# A nanobody at the strand edge of an integrase catalytic domain

The target was an integrase catalytic domain-containing protein from Sphingopyxis, and the sequence used may represent only one of its domains.

Target sequence: MSRDFKTDTSFVVALDVYARRGQPPILIVVDRGTSDYSIYELGDDMTGEIIAAIEQEIEAAGECPVAIETDNAICFSDDALHAWLEAKGIEHRYRQPAAIVEALIRQHSMNWGAK

The binder was a nanobody of 124 residues, numbered sequentially along its chain rather than by an antibody scheme.

Starting design: EVQLVESGGGLVRAGGSLRLSCAASLRLLPGINPTMGWFRQDPGKEREFVAAINWFGGSTSYPDSVKGRFTISKDNARNAVYLQMNNLKPEDTAVYYCAVKLSSRDTAKAYQYWGQGTQVTVSS

Co-folded model of the target and the binder:
């Protein structure tokens, strides 16, 4: 009788929104297992565009994540987002952004306008 | 906002050449290395990857069907990407799309922003 082996690399994506002066905000998506990232500009329908970005991540990865991870920002608290996640079977976990997401945000901030 | 506008399509005889241009409003993220790509599509079929170039470093990629005939290039000053198509064949007839990927994923499915397309028709 063999033991079931679980992989340590369940598909989980971390999402964070980064505001920019005079430009549309960006969504940064990081695959927690592979450290791959994707960057999206967000327009006026932030919830619809966050959903579209997750759909793009599913298409690119070829599988649905078991969870998304976000902070408590209002853009992640919309009922339409939560209804969509529930319909897909995606758990919404509230955690601080991953270190790699924070590093990408700092790098982008330093490269835009150079402080 | 990322905006892409293709031009340079048209009608050409087999064996001829065309150069497509893609004007990009891509000033998003100086520290991120976008990948610019060309795709083509026949009616009723999925888009087919044609060429890609990484903006910084300039590395390129092509499928076997166009390798040696098509060349992707860029012009940093103009924020433009080009596709030089030589020795054109009737099977190269398609709508050609410029696209950009702002992702570290290495897959044609990760392209996020697309132009409107330009028609290329190669006659016998």
């Amino acid at each position: 009788m063999s033991r079931d082996f679980k992989t340590d690399t369940s598909f989980v994506v971390a999402l964070d929104v980064y505001a920019r002066r005079g430009q549309p905000p960006i969504l940064i998506v990081v695959d927690r297992g592979t450290s791959d990232y994707s960057i999206y500009e967000l327009g006026d329908d932030m919830t619809g565009e966050i959903i579209a970005a997750i759909e793009q991540e599913i298409e690119a990865a070829g599988e649905c994540p078991v969870a998304i991870e976000t902070d408590n920002a209002i853009c992640f608290s919309d009922d339409a987002l939560h209804a969509w996640l529930e319909a897909k079977g995606i758990e919404h976990r509230y955690r601080q952004p991953a270190a790699i997401v924070e590093a990408l945000i700092r790098q982008h901030s330093m490269n835009w306008g150079a402080k | 906002e990322v905006q892409l506008v293709e031009s340079g399509g048209g009608l050409v005889r087999a064996g001829g050449s065309l150069r497509l241009s893609c004007a990009a409003s891509l000033r998003l993220l100086p520290g991120i290395n976008p990948t610019m790509g060309w795709f083509r599509q026949d009616p009723g079929k999925e888009r087919e990857f044609v060429a890609a170039i990484n903006w910084f470093g300039g590395s390129t990629s092509y499928p076997d069907s166009v390798k040696g005939r098509f060349t992707i290039s860029k012009d940093n000053a103009r924020n433009a990407v080009y596709l030089q198509m030589n020795n054109l064949k009737p099977e190269d007839t398609a709508v050609y799309y410029c696209a950009v990927k702002l992702s570290s994923r290495d897959t044609a499915k990760a392209y996020q922003y697309w132009g409107q397309g330009t028609q290329v028709t190669v006659s016998s």

The site centered on a target strand running from Ser35 to Glu41. On one side lay a helix bearing Gln56, Glu57, Glu59 and Ala60, and on the other lay Ile26, His108, Asn111 and Trp112. The nanobody's CDR3 loop ran along the strand and reached the helix, while CDR1 faced the Trp112 side.

All structures and binding outcomes described here came from a model's predictions, not from measurement. Each step applied substitutions to the working design, the best nanobody up to that point, and was judged against it.

## CDR1 and the strand edge

The first step was Leu28Arg + Gln112Met. Leu28 in CDR1 had rested against the target's Glu41, while Gln112 in CDR3 had hydrogen-bonded to the backbone of target Ile39 and lain against Tyr40. The modelled interaction got much weaker, and the pair was dropped. No reliable placement of the nanobody emerged. Methionine cannot reproduce the hydrogen bonding of an amide, which may have mattered, though the arginine could also have been responsible.

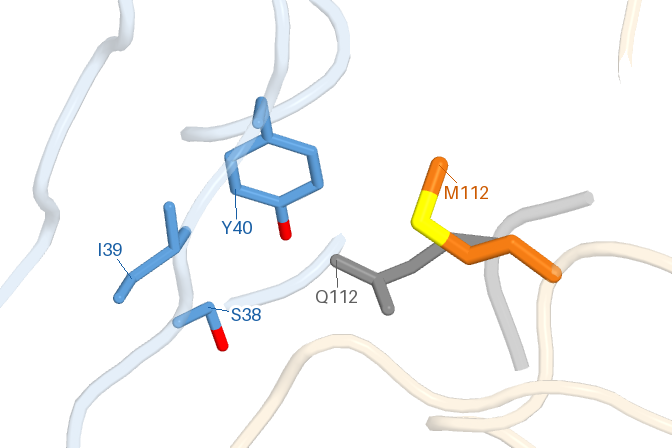
Gln112Met beside target Ser38, Ile39 and Tyr40, with the old side chain in gray, the new one in orange and target residues in blue. The close-ups each come from a single predicted structure, whose polar contacts are dashed; the description keeps to bonds found in a majority of the models.

Pro30Leu + Ser103His came next. Pro30 had sat against the target's Asn111 and Trp112, and Ser103 had hydrogen-bonded to target Ser38 and the Tyr37 backbone. Predicted affinity fell sharply, so the starting design stayed. The variant's position was too uncertain for contacts to be read. A histidine ring may be too large for a place where serine fitted closely against the strand.

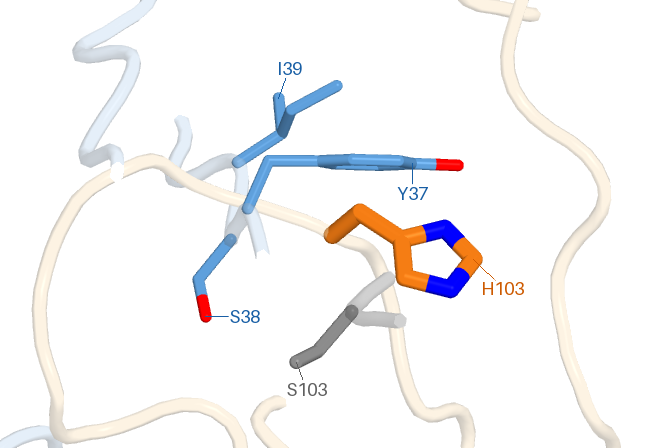
Ser103His laid onto the earlier pose, with target Tyr37, Ser38 and Ile39.

In Leu29Phe + Thr107Ser, the leucine had touched the target's Ile26, Ile39 and Trp112, whereas the threonine had only grazed target Ala60. The pair was computed to be favorable and entered the working design. Phe29 lay against target Arg20 and Ile26, and Ser107 made no lasting contact. An aromatic face can suit both an arginine and an aliphatic side chain, a plausible source of the gain, although neither substitution was tested alone.

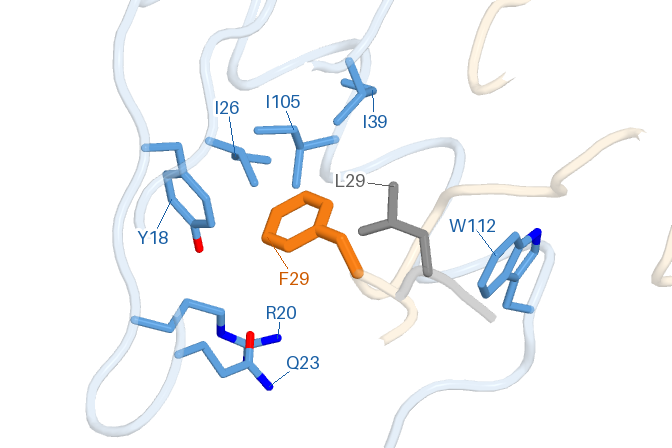
Leu29Phe among target residues including Arg20, Ile26, Ile39 and Trp112.

Ile32Glu + Ser107Asn replaced an isoleucine nestled against the target's Ile39 and Trp112, along with a serine that had no regular partner. This was predicted to be very harmful and was set aside. The model could not settle on a bound arrangement. Burying a carboxylate against nonpolar groups costs it its water, so position 32 was the likelier cause.

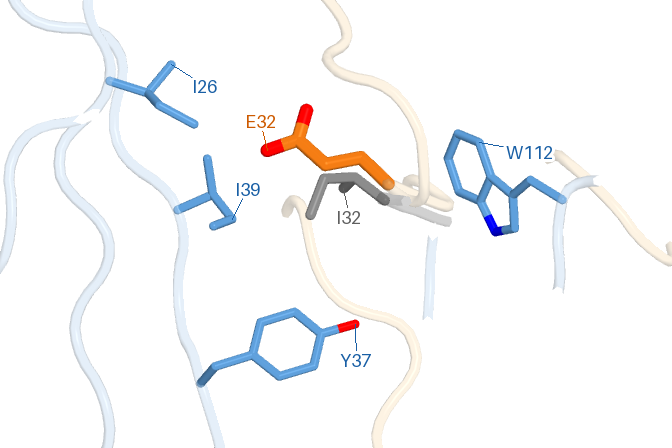
Ile32Glu laid onto the earlier pose, with target Ile26, Tyr37, Ile39 and Trp112.

## The loops around the rim

Thr35Asp + Phe56Gln altered a CDR1 and a CDR2 residue, neither in steady contact with the target. The modelled interaction got stronger, and both substitutions were carried forward. Asp35 and Gln56 of the nanobody found no steady partners either, so the contacts did not explain the improvement.

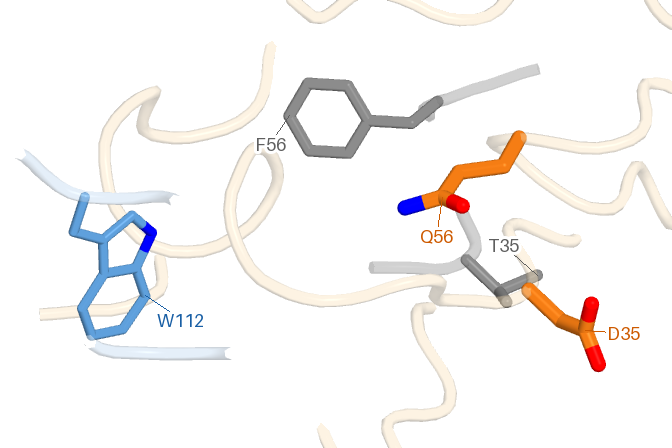
Phe56Gln and Thr35Asp, with target Trp112.

The following step was Ile32Gln + Tyr113Lys. In the working design, Ile32 leaned on the target's His108 and Trp112, and Tyr113 hydrogen-bonded to the backbone of target Glu41. Predicted affinity dropped steeply, and neither change was kept. No dependable pose was found. Glutamine is uncharged, so if position 32 was responsible, the loss of a hydrophobic side chain was trouble enough. Removing the tyrosine's hydrogen bond could equally have contributed.

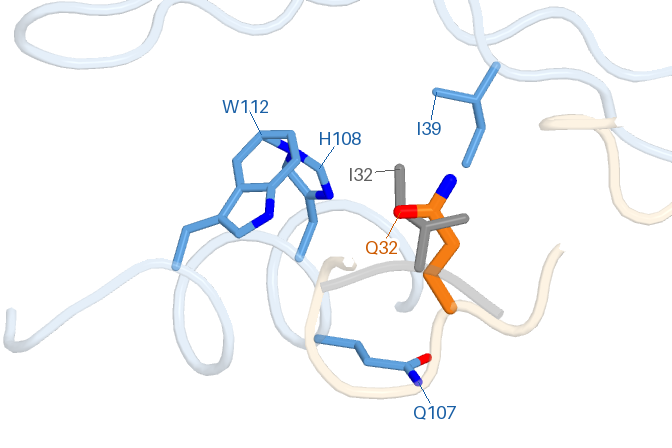
Ile32Gln laid onto the earlier pose, with target Ile39, Gln107, His108 and Trp112.

Pro30Ala + Tyr111Phe changed a proline that now only brushed the target's Asn111 and Trp112, and a tyrosine with a backbone hydrogen bond to target Gln56. The combination was computed to be unfavorable and was discarded. Ala30 retained a light touch on Asn111, while Phe111 skimmed Gln56 without the hydrogen bond. That lost bond, or a looser CDR1 without its proline, could account for the decline.

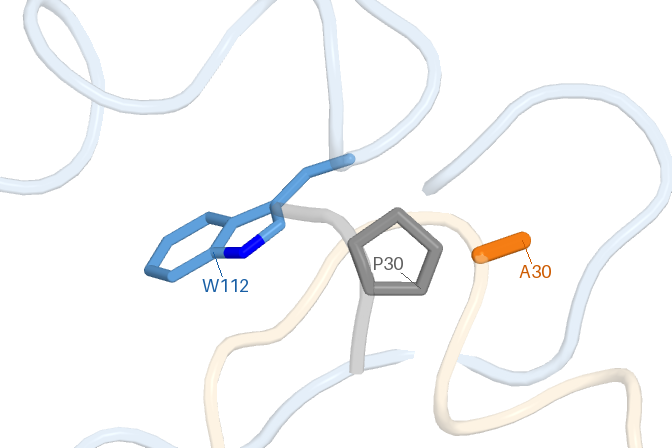
Pro30Ala beside target Trp112.

Gly57Asp + Ala108Glu placed acids at two nanobody positions that lacked stable target contacts. The pair was predicted to be harmless but brought no gain, and the working design was unchanged. Neither acid engaged the target, and both presumably remained in solvent.

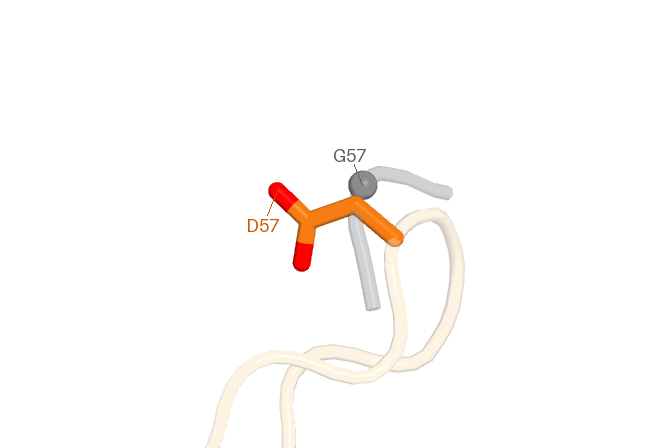
Gly57Asp, with no target residue near enough to be drawn.

## The strand pairing and the neighboring helix

Leu102Gln + Tyr111Ile involved two CDR3 contacts. Leu102 had paired its backbone with that of target Ile39 and also rested against that residue, while Tyr111 had its hydrogen bond to target Gln56. The modelled interaction became far weaker, and the variant was rejected. Its binding mode could not be assigned. Glutamine could in principle keep the backbone pairing, but it would probably be a poorer neighbor for isoleucine, and the tyrosine was lost at the same time.

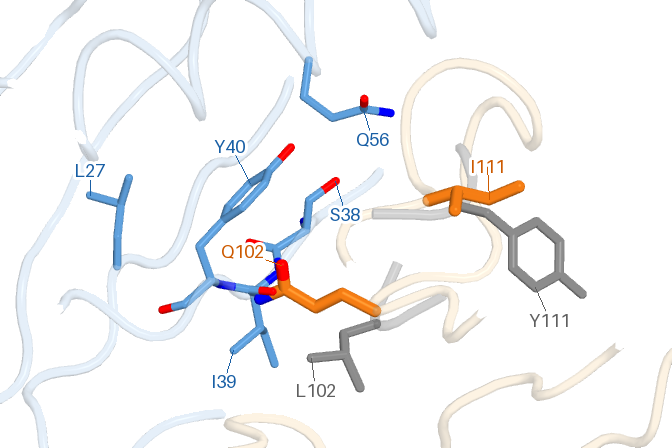
Leu102Gln and Tyr111Ile laid onto the earlier pose, with target residues including Ser38, Ile39, Tyr40 and Gln56.

With Gly31Ser + Lys109Arg, the glycine had lightly touched the target's His108, Asn111 and Trp112, and the lysine had made a backbone hydrogen bond to target Gln56. Predicted affinity stayed about level, so the pair was not adopted. Ser31 grazed His108 and Asn111, and the nanobody's Leu28 gained contact with target Ile26. Arg109 kept the Gln56 bond and added a salt bridge and a hydrogen bond to target Glu59. Exposed polar contacts compete with water, which may be why they brought no net benefit.

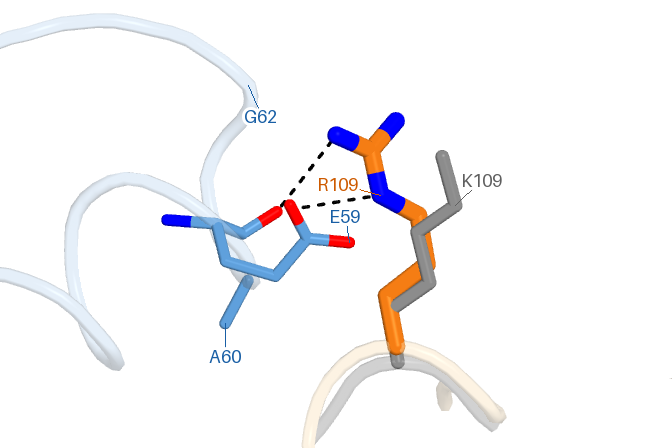
Lys109Arg near target Glu59, Ala60 and Gly62.

Leu28Tyr + Leu102Val exchanged one leucine at the fringe of target Arg20 and another paired with target Ile39. The step was predicted to be harmful and went no further. Tyr28 reached the target's Glu41 and Trp112, and Val102 preserved both the backbone pairing and the contact with Ile39. The contacts thus offered no clear explanation, though valine may have filled the space less well.

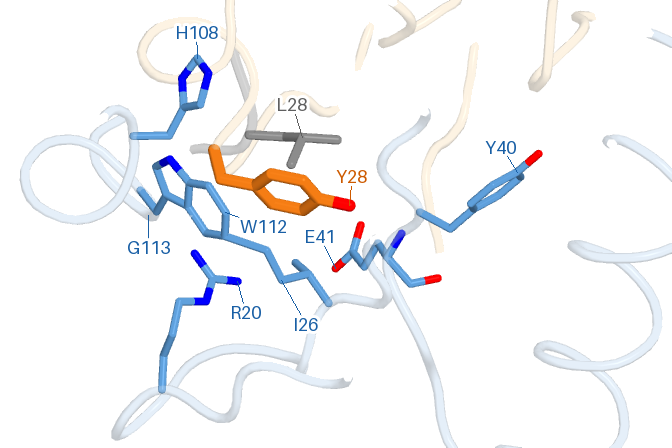
Leu28Tyr among target residues including Arg20, Ile26, Glu41 and Trp112.

Leu102Phe + Lys109Asp again changed the partner of target Ile39, together with the lysine bonded to target Gln56. The result was computed to be strongly unfavorable, and both original residues stayed. Phe102 still paired with and touched Ile39, but Asp109 lost the hydrogen bond and made only glancing contact with Gln56. Repulsion from the helix's glutamates was a reasonable inference, since arginine had been tolerated here, although a poor fit of the phenyl ring could not be excluded.

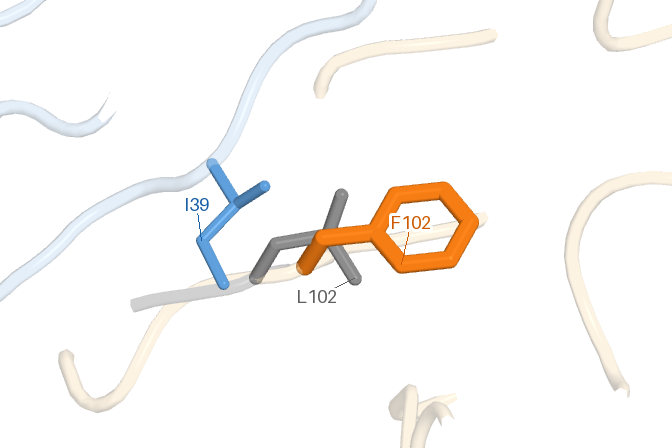
Leu102Phe beside target Ile39.

Asp106Pro + Ala108Glu concerned two CDR3 residues without consistent target contacts. Predicted affinity rose, and this variant became the working design. Pro106 lightly touched target Asp36, Glu108 stayed clear, and the nanobody's Arg105 now lay against target Asp31. Proline may have stiffened the loop while removing a negative charge near an acidic patch. The earlier neutral outcome involving Ala108Glu pointed toward the proline, without isolating it.

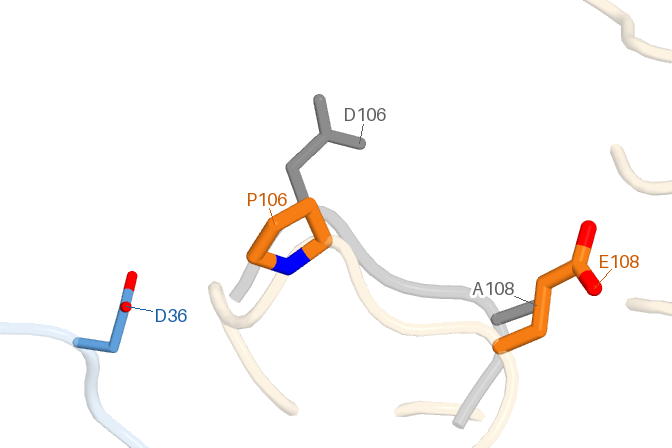
Asp106Pro and Ala108Glu, with target Asp36.

## The hydrophobic patch and the length of CDR3

In Phe29Tyr + Gln112Leu, the phenylalanine had by now only a slight contact with target Arg20, while the glutamine still held the target's Ile39 backbone and Tyr40. The modelled interaction weakened greatly, and the pair was abandoned. Tyr29 touched target Arg20, Ile26 and Glu41 and hydrogen-bonded to the last, whereas Leu112 kept only the Tyr40 contact. The whole nanobody shifted. Its Glu1 and Arg105 met target Pro24 and Ala60, respectively, but Ile32 left target Trp112 and Arg105 no longer lay against Asp31. The new contacts apparently could not repay the lost strand bond and the displacement.

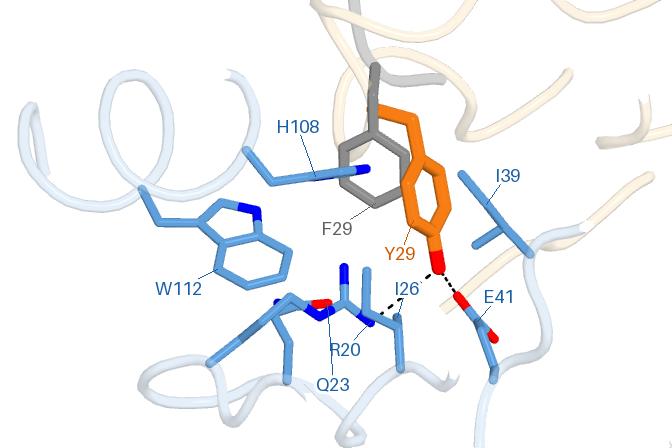
Phe29Tyr among target residues including Arg20, Ile26, Glu41 and Trp112.

Ile32Thr + Tyr113Val replaced the isoleucine against target Ile39 and Trp112, and the tyrosine bonded to the target's Glu41 backbone. A large fall in predicted affinity followed, leaving the working design in place. The model gave no trustworthy complex. Threonine branches like isoleucine but is smaller and more polar, so it probably covered the patch poorly, and valine has no side-chain group for hydrogen bonding.

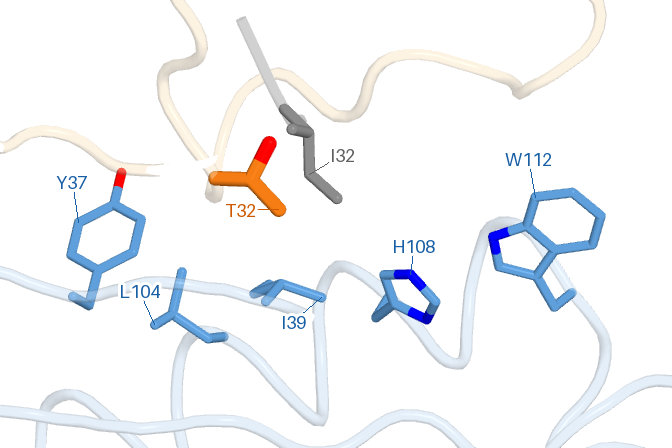
Ile32Thr with target Tyr37, Ile39, Leu104, His108 and Trp112.

Next came Ser107Val + Gln112Ile. Ser107 had just reached target Ala60, and Gln112 had its contacts with target Ile39 and Tyr40. The pair was predicted to be severely harmful and was not retained. Where the nanobody would sit became uncertain. Like methionine and leucine, isoleucine lacks the amide that presumably tied this position to the strand.

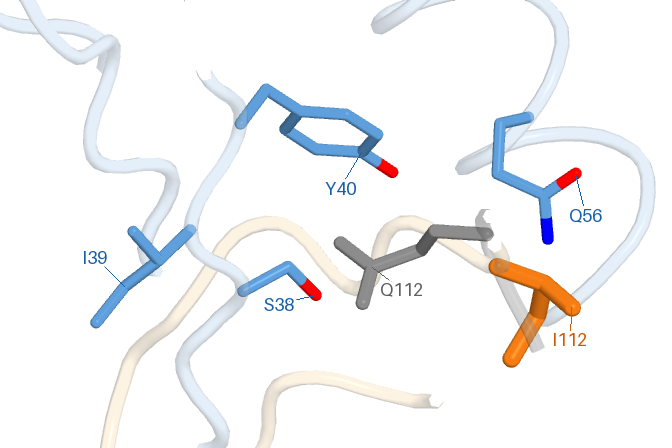
Gln112Ile laid onto the earlier pose, with target Ser38, Ile39, Tyr40 and Gln56.

Ser107Ile + Lys109Ile changed the serine near target Ala60 and the lysine, which now made a salt bridge with target Glu59 as well as its Gln56 bond. This was computed to be highly unfavorable, and the variant was dropped. No convincing pose remained. Isoleucine cannot pair with a glutamate, so the missing positive charge was a likely factor, though added bulk at 107 may also have interfered.

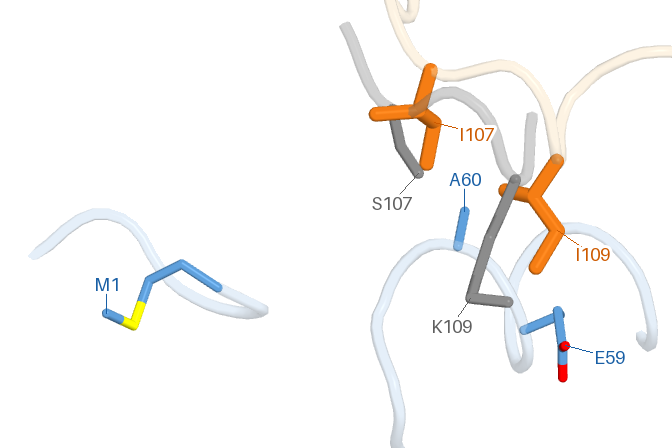
Lys109Ile and Ser107Ile, with target Met1, Glu59 and Ala60.

Phe29Ala + Ser104Leu substituted the ring bordering target Arg20 and a serine hydrogen-bonded to target Asp36 and the Tyr37 backbone. The modelled interaction was much weaker, and neither substitution was taken up. Ala29 merely brushed target Asn111. Leu104 kept the backbone pairing with Tyr37 and touched Asp36 and Tyr37, but the serine's other hydrogen bonds vanished, and the nanobody's Arg105 eased away from target Asp31. Nonpolar contact seemed a poor replacement for the hydroxyl, although the missing ring may have shared the blame.

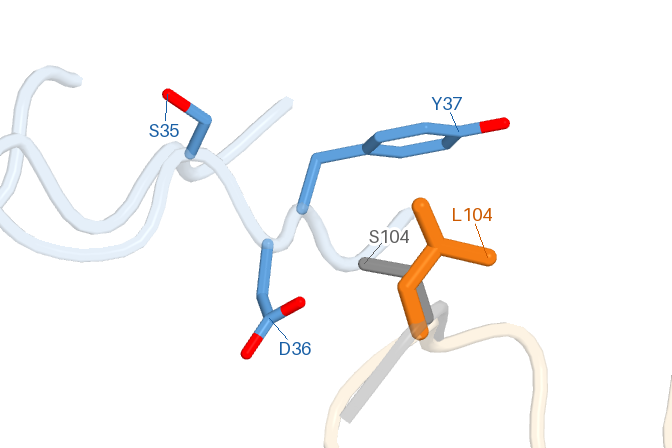
Ser104Leu beside target Ser35, Asp36 and Tyr37.

Ser103Met + Pro106Leu altered the serine bonded to target Tyr37 and Ser38, and the proline at the edge of target Asp36. Predicted affinity fell a long way, and the working design stood. The variant could not be placed with confidence. Methionine, like histidine, probably crowded the strand, while leucine would have removed any stiffening supplied by proline.

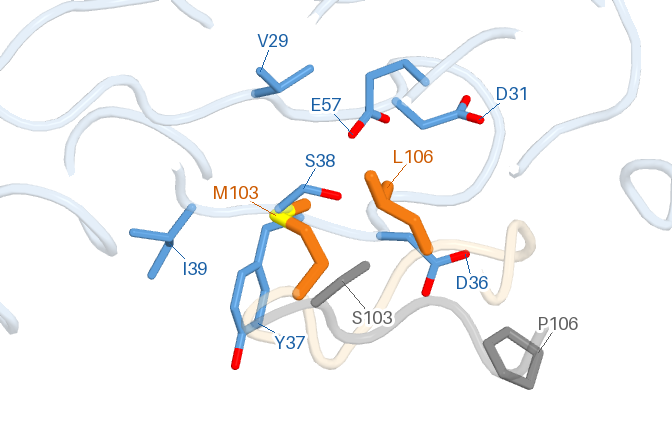
Ser103Met and Pro106Leu laid onto the earlier pose, with target residues including Asp36, Tyr37, Ser38 and Ile39.

## The interface as a whole

The best design overall carried Leu29Phe + Thr35Asp + Phe56Gln + Asp106Pro + Thr107Ser + Ala108Glu. Its predicted binding was far stronger than that of the starting design, and its interface was modelled with confidence.

Final design: EVQLVESGGGLVRAGGSLRLSCAASLRLFPGINPDMGWFRQDPGKEREFVAAINWQGGSTSYPDSVKGRFTISKDNARNAVYLQMNNLKPEDTAVYYCAVKLSSRPSEKAYQYWGQGTQVTVSS

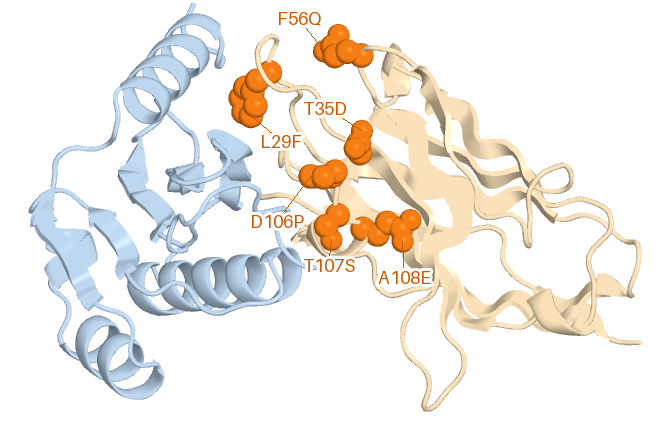
The final complex, with the target in pale blue, the nanobody in pale orange and the side chains that differ from the start as orange spheres.

Because substitutions came in pairs, preferences at single positions remained inferences. The predictions favored a CDR3 that paired with the target strand, using leucine at 102 against Ile39 and small hydroxyl side chains at 103 and 104 against Asp36, Tyr37 and Ser38. Glutamine at 112 and tyrosine at 113 bonded to the target backbone at Ile39 and Glu41, and tyrosine at 111 reached target Gln56.

Toward the target's acidic residues, the favored designs presented positive charge. Arg105, which was never varied, bridged target Asp31 and Glu57 despite the nearby like charge of target Arg3, and lysine or arginine at 109 met target Glu59. In CDR1, hydrophobic isoleucine at 32 covered target Ile39 and Trp112. The gains came at the margins of this core, in pairs that included phenylalanine at 29, proline at 106 and polar residues at 35 and 56.

The predictions argued against polar residues at 32, bulk at 103 or 104, nonpolar replacements at 112, and an acidic or nonpolar residue at 109. They favored keeping the strand's hydrogen bonds intact and adjusting the loops around them.